Mutations in a minibinder modelled against bacterial ribosomal protein uL22

An arginine ringed by the binder's aspartates is the most distinctive residue of this site, a surface formed mostly by strands on the bacterial large ribosomal subunit protein uL22. The binder is a helical protein of 65 residues. Nothing here is measured: every structure and outcome is a computed prediction.

Target sequence: MRKNEADAFSVLRYARVSPKKLLFVVKDLQGKNALEVLEKLKFVRRKSARYLEKVIRSAIANAEHNKNIPADQLFIKSIVIGRGPMYKRWKPAAYGRATPIRRRTSHIFVYLERRLPE

Starting binder sequence: SEEEKIFWKLFDEFLDIVDEYQKTKDLKKYKKDSEKVLKKIKNKDNRDFLRKQYEKILNIIKSQQ

Co-folded model of the target and the binder:
Amino acid sequence: MRKNEADAFSVLRYARVSPKKLLFVVKDLQGKNALEVLEKLKFVRRKSARYLEKVIRSAIANAEHNKNIPADQLFIKSIVIGRGPMYKRWKPAAYGRATPIRRRTSHIFVYLERRLPE
Amino acid sequence: SEEEKIFWKLFDEFLDIVDEYQKTKDLKKYKKDSEKVLKKIKNKDNRDFLRKQYEKILNIIKSQQ
């Protein structure tokens, strides 16, 4: 069925975690019940999990507010990770050397869809 | 680096347009302003990425009307 469009979304800008680290966690979340995902993320000891929890909770709240969709009927349709800017710049080093401070950021788009739970 | 700064400014403008829609519920303004931003993005990959998000969000917004 190709006419399933997302019912709600949320965006988290400037998450202080690399896109690669986020993508590793995200691949296991797609298609799953959003509340169940939140329960599993509680046990993931990674900063990326905290950011994903935050944006998923926000998307659930948006679905409840905008379309009155019960939270237990919401499923992760997709999570898209966009590259963000480097949040901290190069530190200029003496003697012409620059030591890069690798502070990658990400933008997280969460798209939820309503489905009846099985 | 200068082109990256321009892109991030445009990226933020797009997300500001999304936030503005949440307040005003003005679909026509969302479409108009978003298209203006997307046209300014020089790098094809960056433009295609944001266009995909723009279209996904547009479809959600339409379903709220």

That arginine, target Arg13, forms salt bridges with Asp12, Asp16 and Asp19 on binder helix 1. Binder helix 3 runs across target Val80, Phe109, Tyr111 and Phe9 and ends beside Asn66 and Lys67. Each step mutates the template, meaning the best design so far, and is judged against it.

Step 1. Q64E is predicted to strengthen binding. Gln64, at the end of binder helix 3, rests against target Asn66 and Lys67. Glutamate keeps these contacts and adds a hydrogen bond to Asn66, while binder Ile60 gains a backbone hydrogen bond to Lys67. A negative charge plausibly suits the nearby lysine. Q64E enters the template.

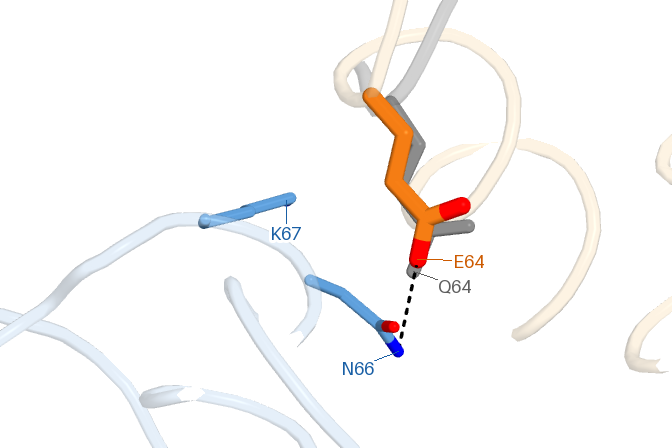
Q64E beside target Asn66 and Lys67, with the old side chain gray, the new one orange and target residues blue. Only one of the repeated predictions is pictured each time, with dashes for its possible hydrogen bonds; the text follows the consensus of the predictions, so the two can differ.

Step 2. I60L underperforms in silico. Ile60 on helix 3 lies against target Ala6, Asp7, Ala8, Phe9 and Tyr111. Leucine loses Tyr111 and the backbone bond to Lys67, and the hydrogen bonds from binder Asn59 to target Glu5 and binder Glu64 to target Asn66 also disappear. The side chains are isomers, so the position of the branch probably matters. Ile60 stays.

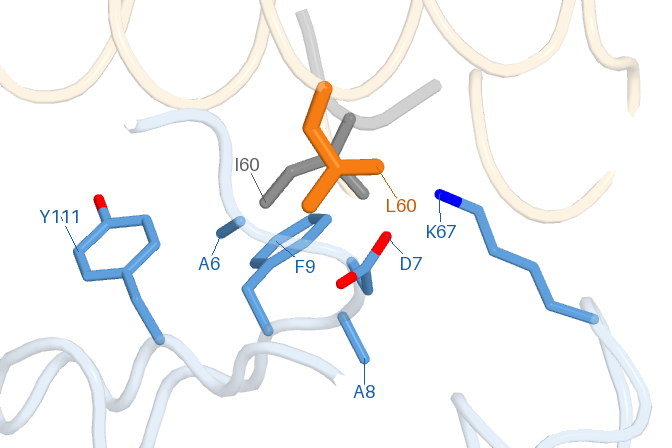
I60L with target Ala6, Asp7, Ala8, Phe9, Lys67 and Tyr111.

Step 3. The calculation disfavors E64N. Where glutamate hydrogen-bonds to target Asn66 and leans on Lys67, asparagine only grazes them, and binder Ile60 loses its backbone bond to Lys67. The shorter, neutral side chain may lack both reach and charge. Glu64 is retained.

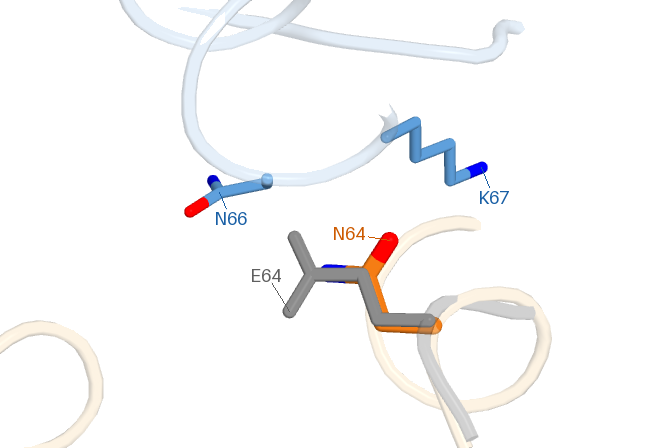
E64N with target Asn66 and Lys67.

Step 4. L15E is predicted to weaken binding greatly. Leu15 on helix 1 nestles against target Val11 and Arg13, with a backbone hydrogen bond to the latter. The variant cannot be placed reliably on the target. Despite the nearby arginine, burying a carboxylate here is probably costly. Leu15 remains.

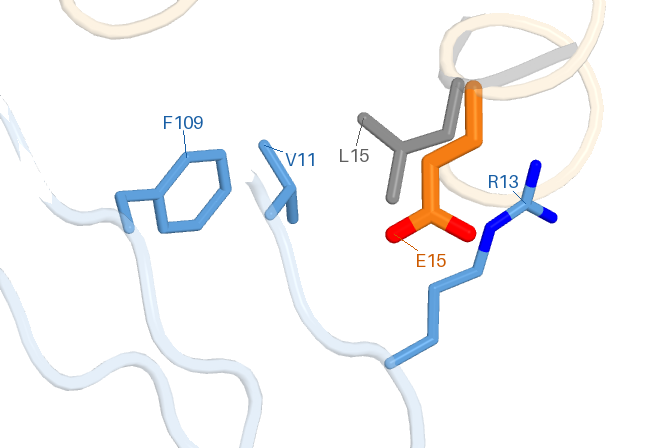
L15E overlaid on the earlier design's pose, with target Val11, Arg13 and Phe109.

Step 5. D19I is inferior by the score. Isoleucine cannot reproduce the salt bridge from this helix 1 position to target Arg13 and hardly meets that residue. Binder Leu15 also trades target Val11 for His107 and Phe109, and backbone hydrogen bonds rearrange. The charge pair may therefore help position the helix. The template keeps Asp19.

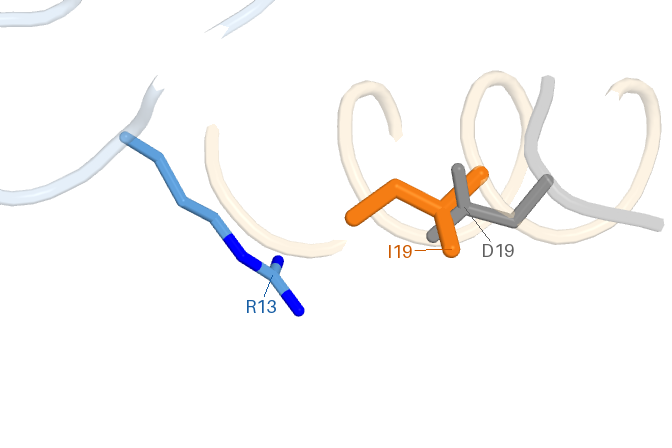
D19I with target Arg13.

Step 6. I61F outperforms the template in silico. Ile61 on helix 3 scarcely reaches target Phe9, whereas phenylalanine settles against it. The added aromatic contact apparently outweighs the loss of hydrogen bonds from binder Leu15, Ile60 and Glu64 to target Arg13, Lys67 and Asn66, respectively. The template becomes I61F/Q64E.

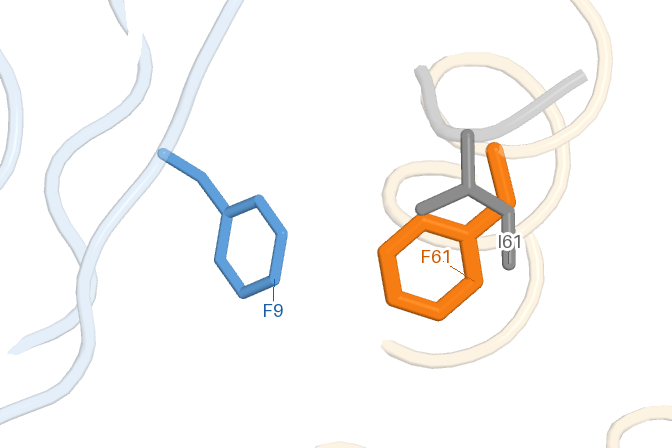
I61F with target Phe9.

Step 7. K56I is predicted to diminish binding. Lys56 on helix 3 lies along target Tyr111. Isoleucine keeps that contact and adds target Asn4, but packing is lost between binder Trp8 and target Arg83, and between binder Asn59 and target Glu5. A stiff, branched side chain may seat the binder less well than flexible lysine, which stays.

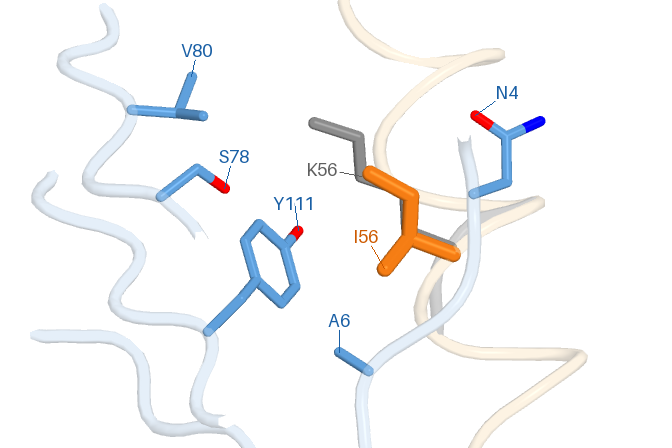
K56I with target Asn4, Ala6, Ser78, Val80 and Tyr111.

Step 8. W8L is strongly disfavored by the calculation. Trp8 on helix 1 covers target Arg83, Gly84 and Pro85, and with leucine no dependable arrangement of the complex emerges. Glycine leaves the backbone accessible to a broad, flat ring, which leucine probably cannot imitate. Trp8 is kept.

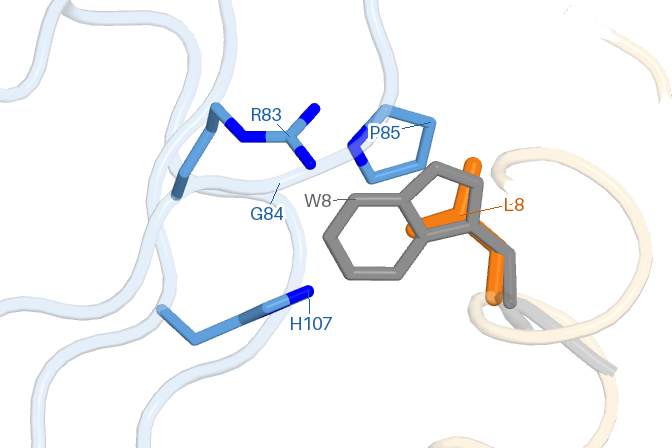
W8L overlaid on the earlier design's pose, with target Arg83, Gly84, Pro85 and His107.

Step 9. D19Y underperforms by a wide margin in silico. Tyrosine exchanges the salt bridge with target Arg13 for a hydrogen bond to the backbone of target Val11. New contacts from binder Leu15 to target Phe109 and binder Glu64 to target Asn66 do not compensate. As with isoleucine, the missing charge is a likely cause, perhaps aggravated by bulk. Asp19 stays.

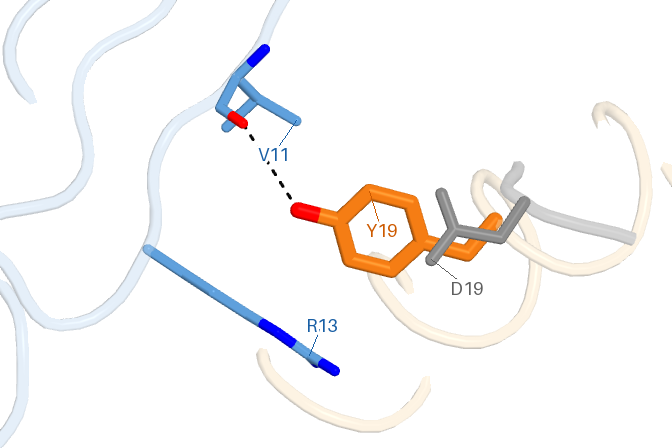
D19Y with target Val11 and Arg13.

Step 10. By the score, E64I is far inferior. In the current template, Glu64 only brushes target Asn66 and Lys67, yet isoleucine leaves the binder's placement uncertain. Such light contacts do not explain so large an effect, although attraction to Lys67 at a distance could contribute. Glu64 remains.

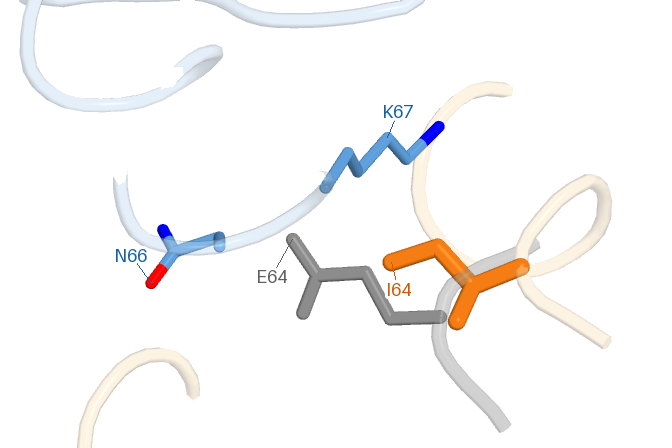
E64I with target Asn66 and Lys67.

Step 11. D16W is predicted to diminish binding sharply. Asp16 on helix 1 pairs with target Arg13, whereas tryptophan finds no lasting partner on the target. Binder Asp19 loses its own salt bridge to Arg13 as well, suggesting that these aspartates hold the arginine jointly. The mutation is dropped.

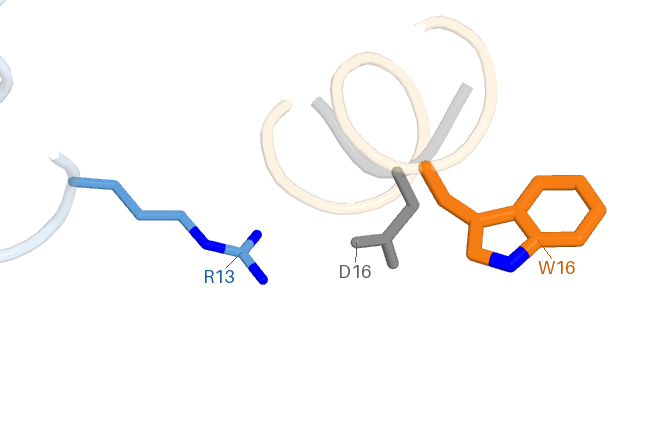
D16W with target Arg13.

Step 12. The calculation heavily disfavors F49L. Phe49 on helix 3 spans target Val80, Gly82 and Phe109. Leucine makes no consistent contact, and a new one between binder Trp8 and target His107 does not make up the difference. This patch seems to require the ring's reach as well as its hydrophobicity. Phe49 is retained.

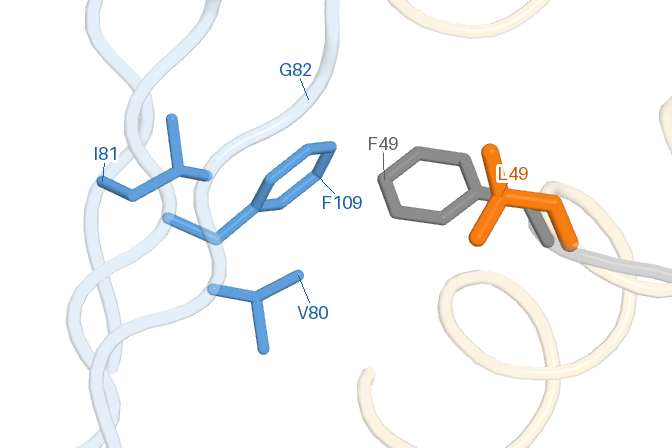
F49L with target Val80, Ile81, Gly82 and Phe109.

Step 13. F11S is predicted to weaken binding severely. Phe11 on helix 1 sits against the rings of target His107 and Phe109. With serine, the model gives no trustworthy complex. A small polar side chain presumably leaves this aromatic patch uncovered. Phe11 stays.

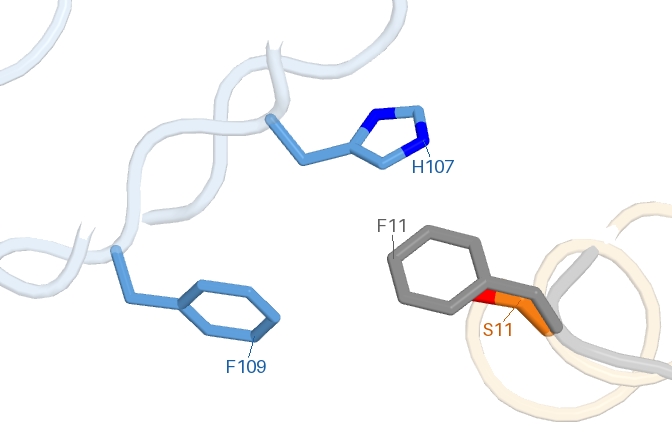
F11S overlaid on the earlier design's pose, with target His107 and Phe109.

Step 14. In silico, K56V underperforms the template. Valine preserves the contact with target Tyr111 and adds Val80, but binder Asn59 no longer rests against target Glu5. Isoleucine causes the same loss, so a β-branched residue here may disturb the fit to that target loop. Lys56 is kept.

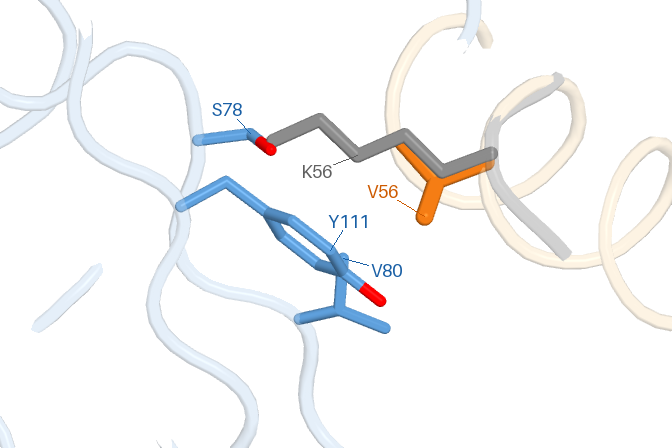
K56V with target Ser78, Val80 and Tyr111, the old binder overlaid on the new pose.

Step 15. L15A is markedly inferior by the score. Alanine removes most of the side chain that meets target Val11 and Arg13, and the binder has no well-defined placement. Since no charge is introduced, the result suggests that leucine's nonpolar volume matters in itself. The template is unchanged.

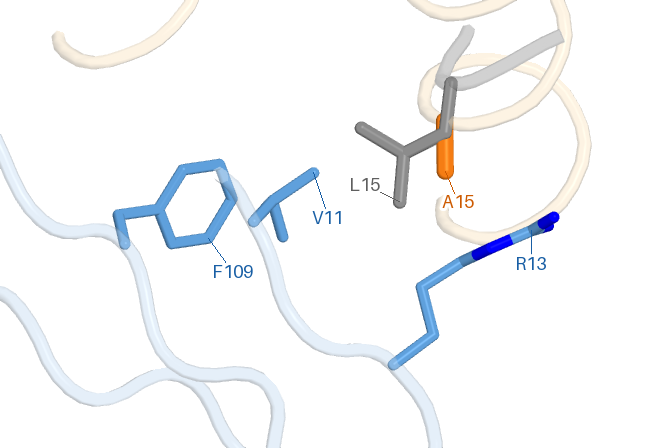
L15A with target Val11, Arg13 and Phe109.

Step 16. F11Y is strongly disfavored by the calculation. Tyrosine adds only a hydroxyl to the ring that meets target His107 and Phe109, yet no reliable complex results. There may be neither room nor a hydrogen-bond partner for that group. Together with F11S, this points to a snug, nonpolar fit. Phe11 remains.

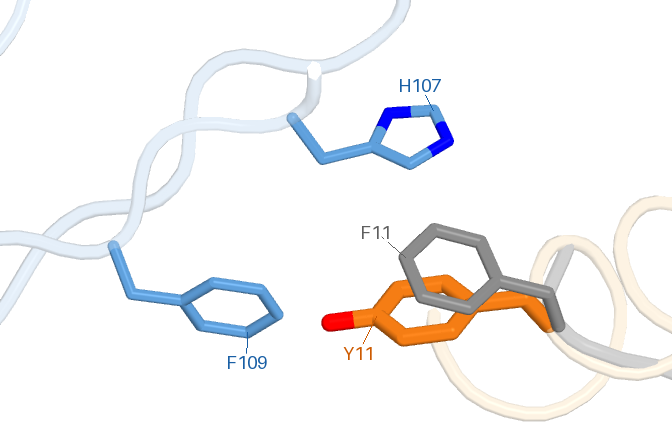
F11Y overlaid on the earlier design's pose, with target His107 and Phe109.

Step 17. L15F is predicted to diminish binding greatly. Phenylalanine offers more nonpolar surface than the leucine lying on target Val11 and Arg13, but the model cannot settle on a position for the variant. With glutamate and alanine also faring poorly, this spot appears selective for size and shape as well as polarity. Leu15 stays.

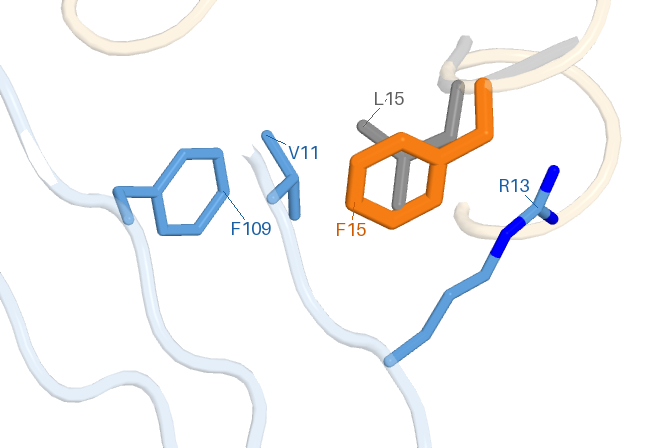
L15F overlaid on the earlier design's pose, with target Val11, Arg13 and Phe109.

Step 18. Q53R is predicted to weaken binding. Gln53 on helix 3 touches target Phe109 and hydrogen-bonds to Tyr111. Arginine does the same and also reaches target Val80, so the contacts do not account for the result. Placing a charge against this largely nonpolar patch may carry a cost. Gln53 is retained.

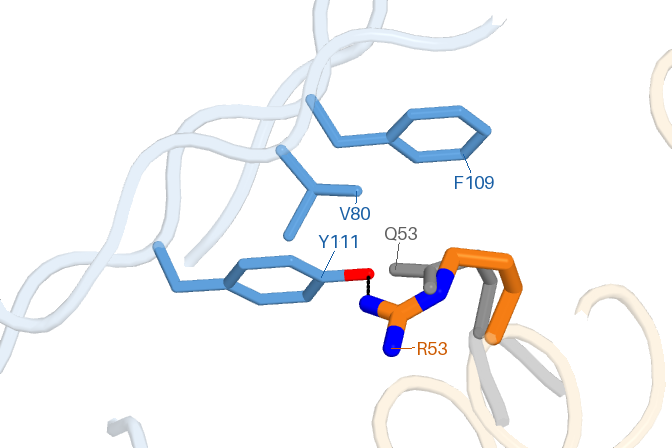
Q53R with target Val80, Phe109 and Tyr111.

Step 19. K56E underperforms badly in silico. In place of lysine's contact with target Tyr111, glutamate forms a salt bridge with target Lys77, hydrogen-bonds to Asn4 and Ser78, and lies against Ser78 and Val80. These interactions belong to a different placement of the binder, which apparently fits less well overall. Lys56 stays.

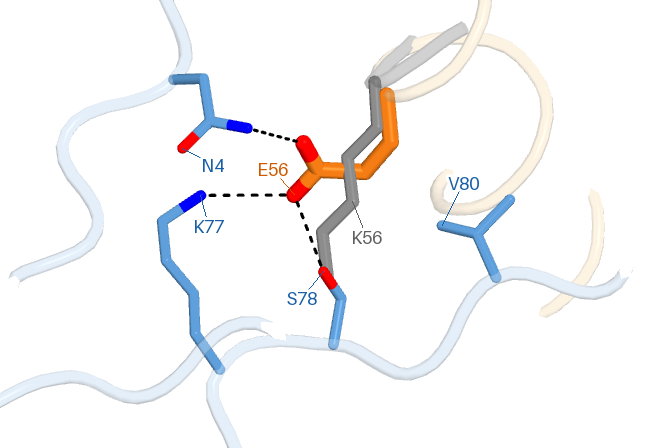
K56E with target Asn4, Lys77, Ser78 and Val80, the old binder overlaid on the new pose.

The best design overall is I61F/Q64E, far superior to the starting binder by the score. Its interface is predicted with confidence and also includes a salt bridge between binder Glu4 and target Arg83.

Final binder sequence: SEEEKIFWKLFDEFLDIVDEYQKTKDLKKYKKDSEKVLKKIKNKDNRDFLRKQYEKILNIFKSEQ

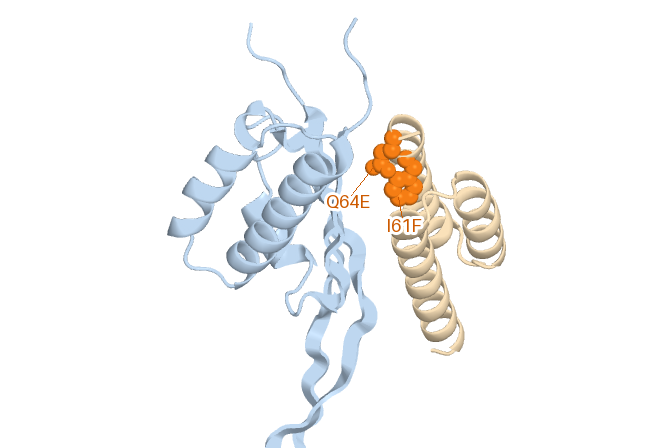
The final complex, with the target pale blue, the binder pale orange and the side chains changed by I61F/Q64E as orange spheres.

On binder helix 1, the predictions favor closely fitted nonpolar side chains: tryptophan at position 8 over target Arg83 to Pro85, phenylalanine at 11 against His107 and Phe109, and leucine at 15 against Val11 and Arg13. Beside them, they favor aspartates at 16 and 19 to pair with target Arg13. Binder Asp12 joins this cluster, although no step tests it.

On binder helix 3, they favor phenylalanine at 49 over target Val80, Gly82 and Phe109, glutamine at 53 and lysine at 56 beside Tyr111, and isoleucine at 60 and phenylalanine at 61 against Phe9. Glutamate is preferred at 64, near target Asn66 and Lys67.

The predictions argue against shrinking the binder's aromatic anchors, adding a hydroxyl at 11, changing size or charge at 15, or replacing the acids at 16, 19 and 64 with neutral residues. They also disfavor arginine at 53, β-branched or acidic residues at 56, and leucine at 60. On this surface, an extra modelled contact is worth having only if it outweighs what the mutation costs elsewhere.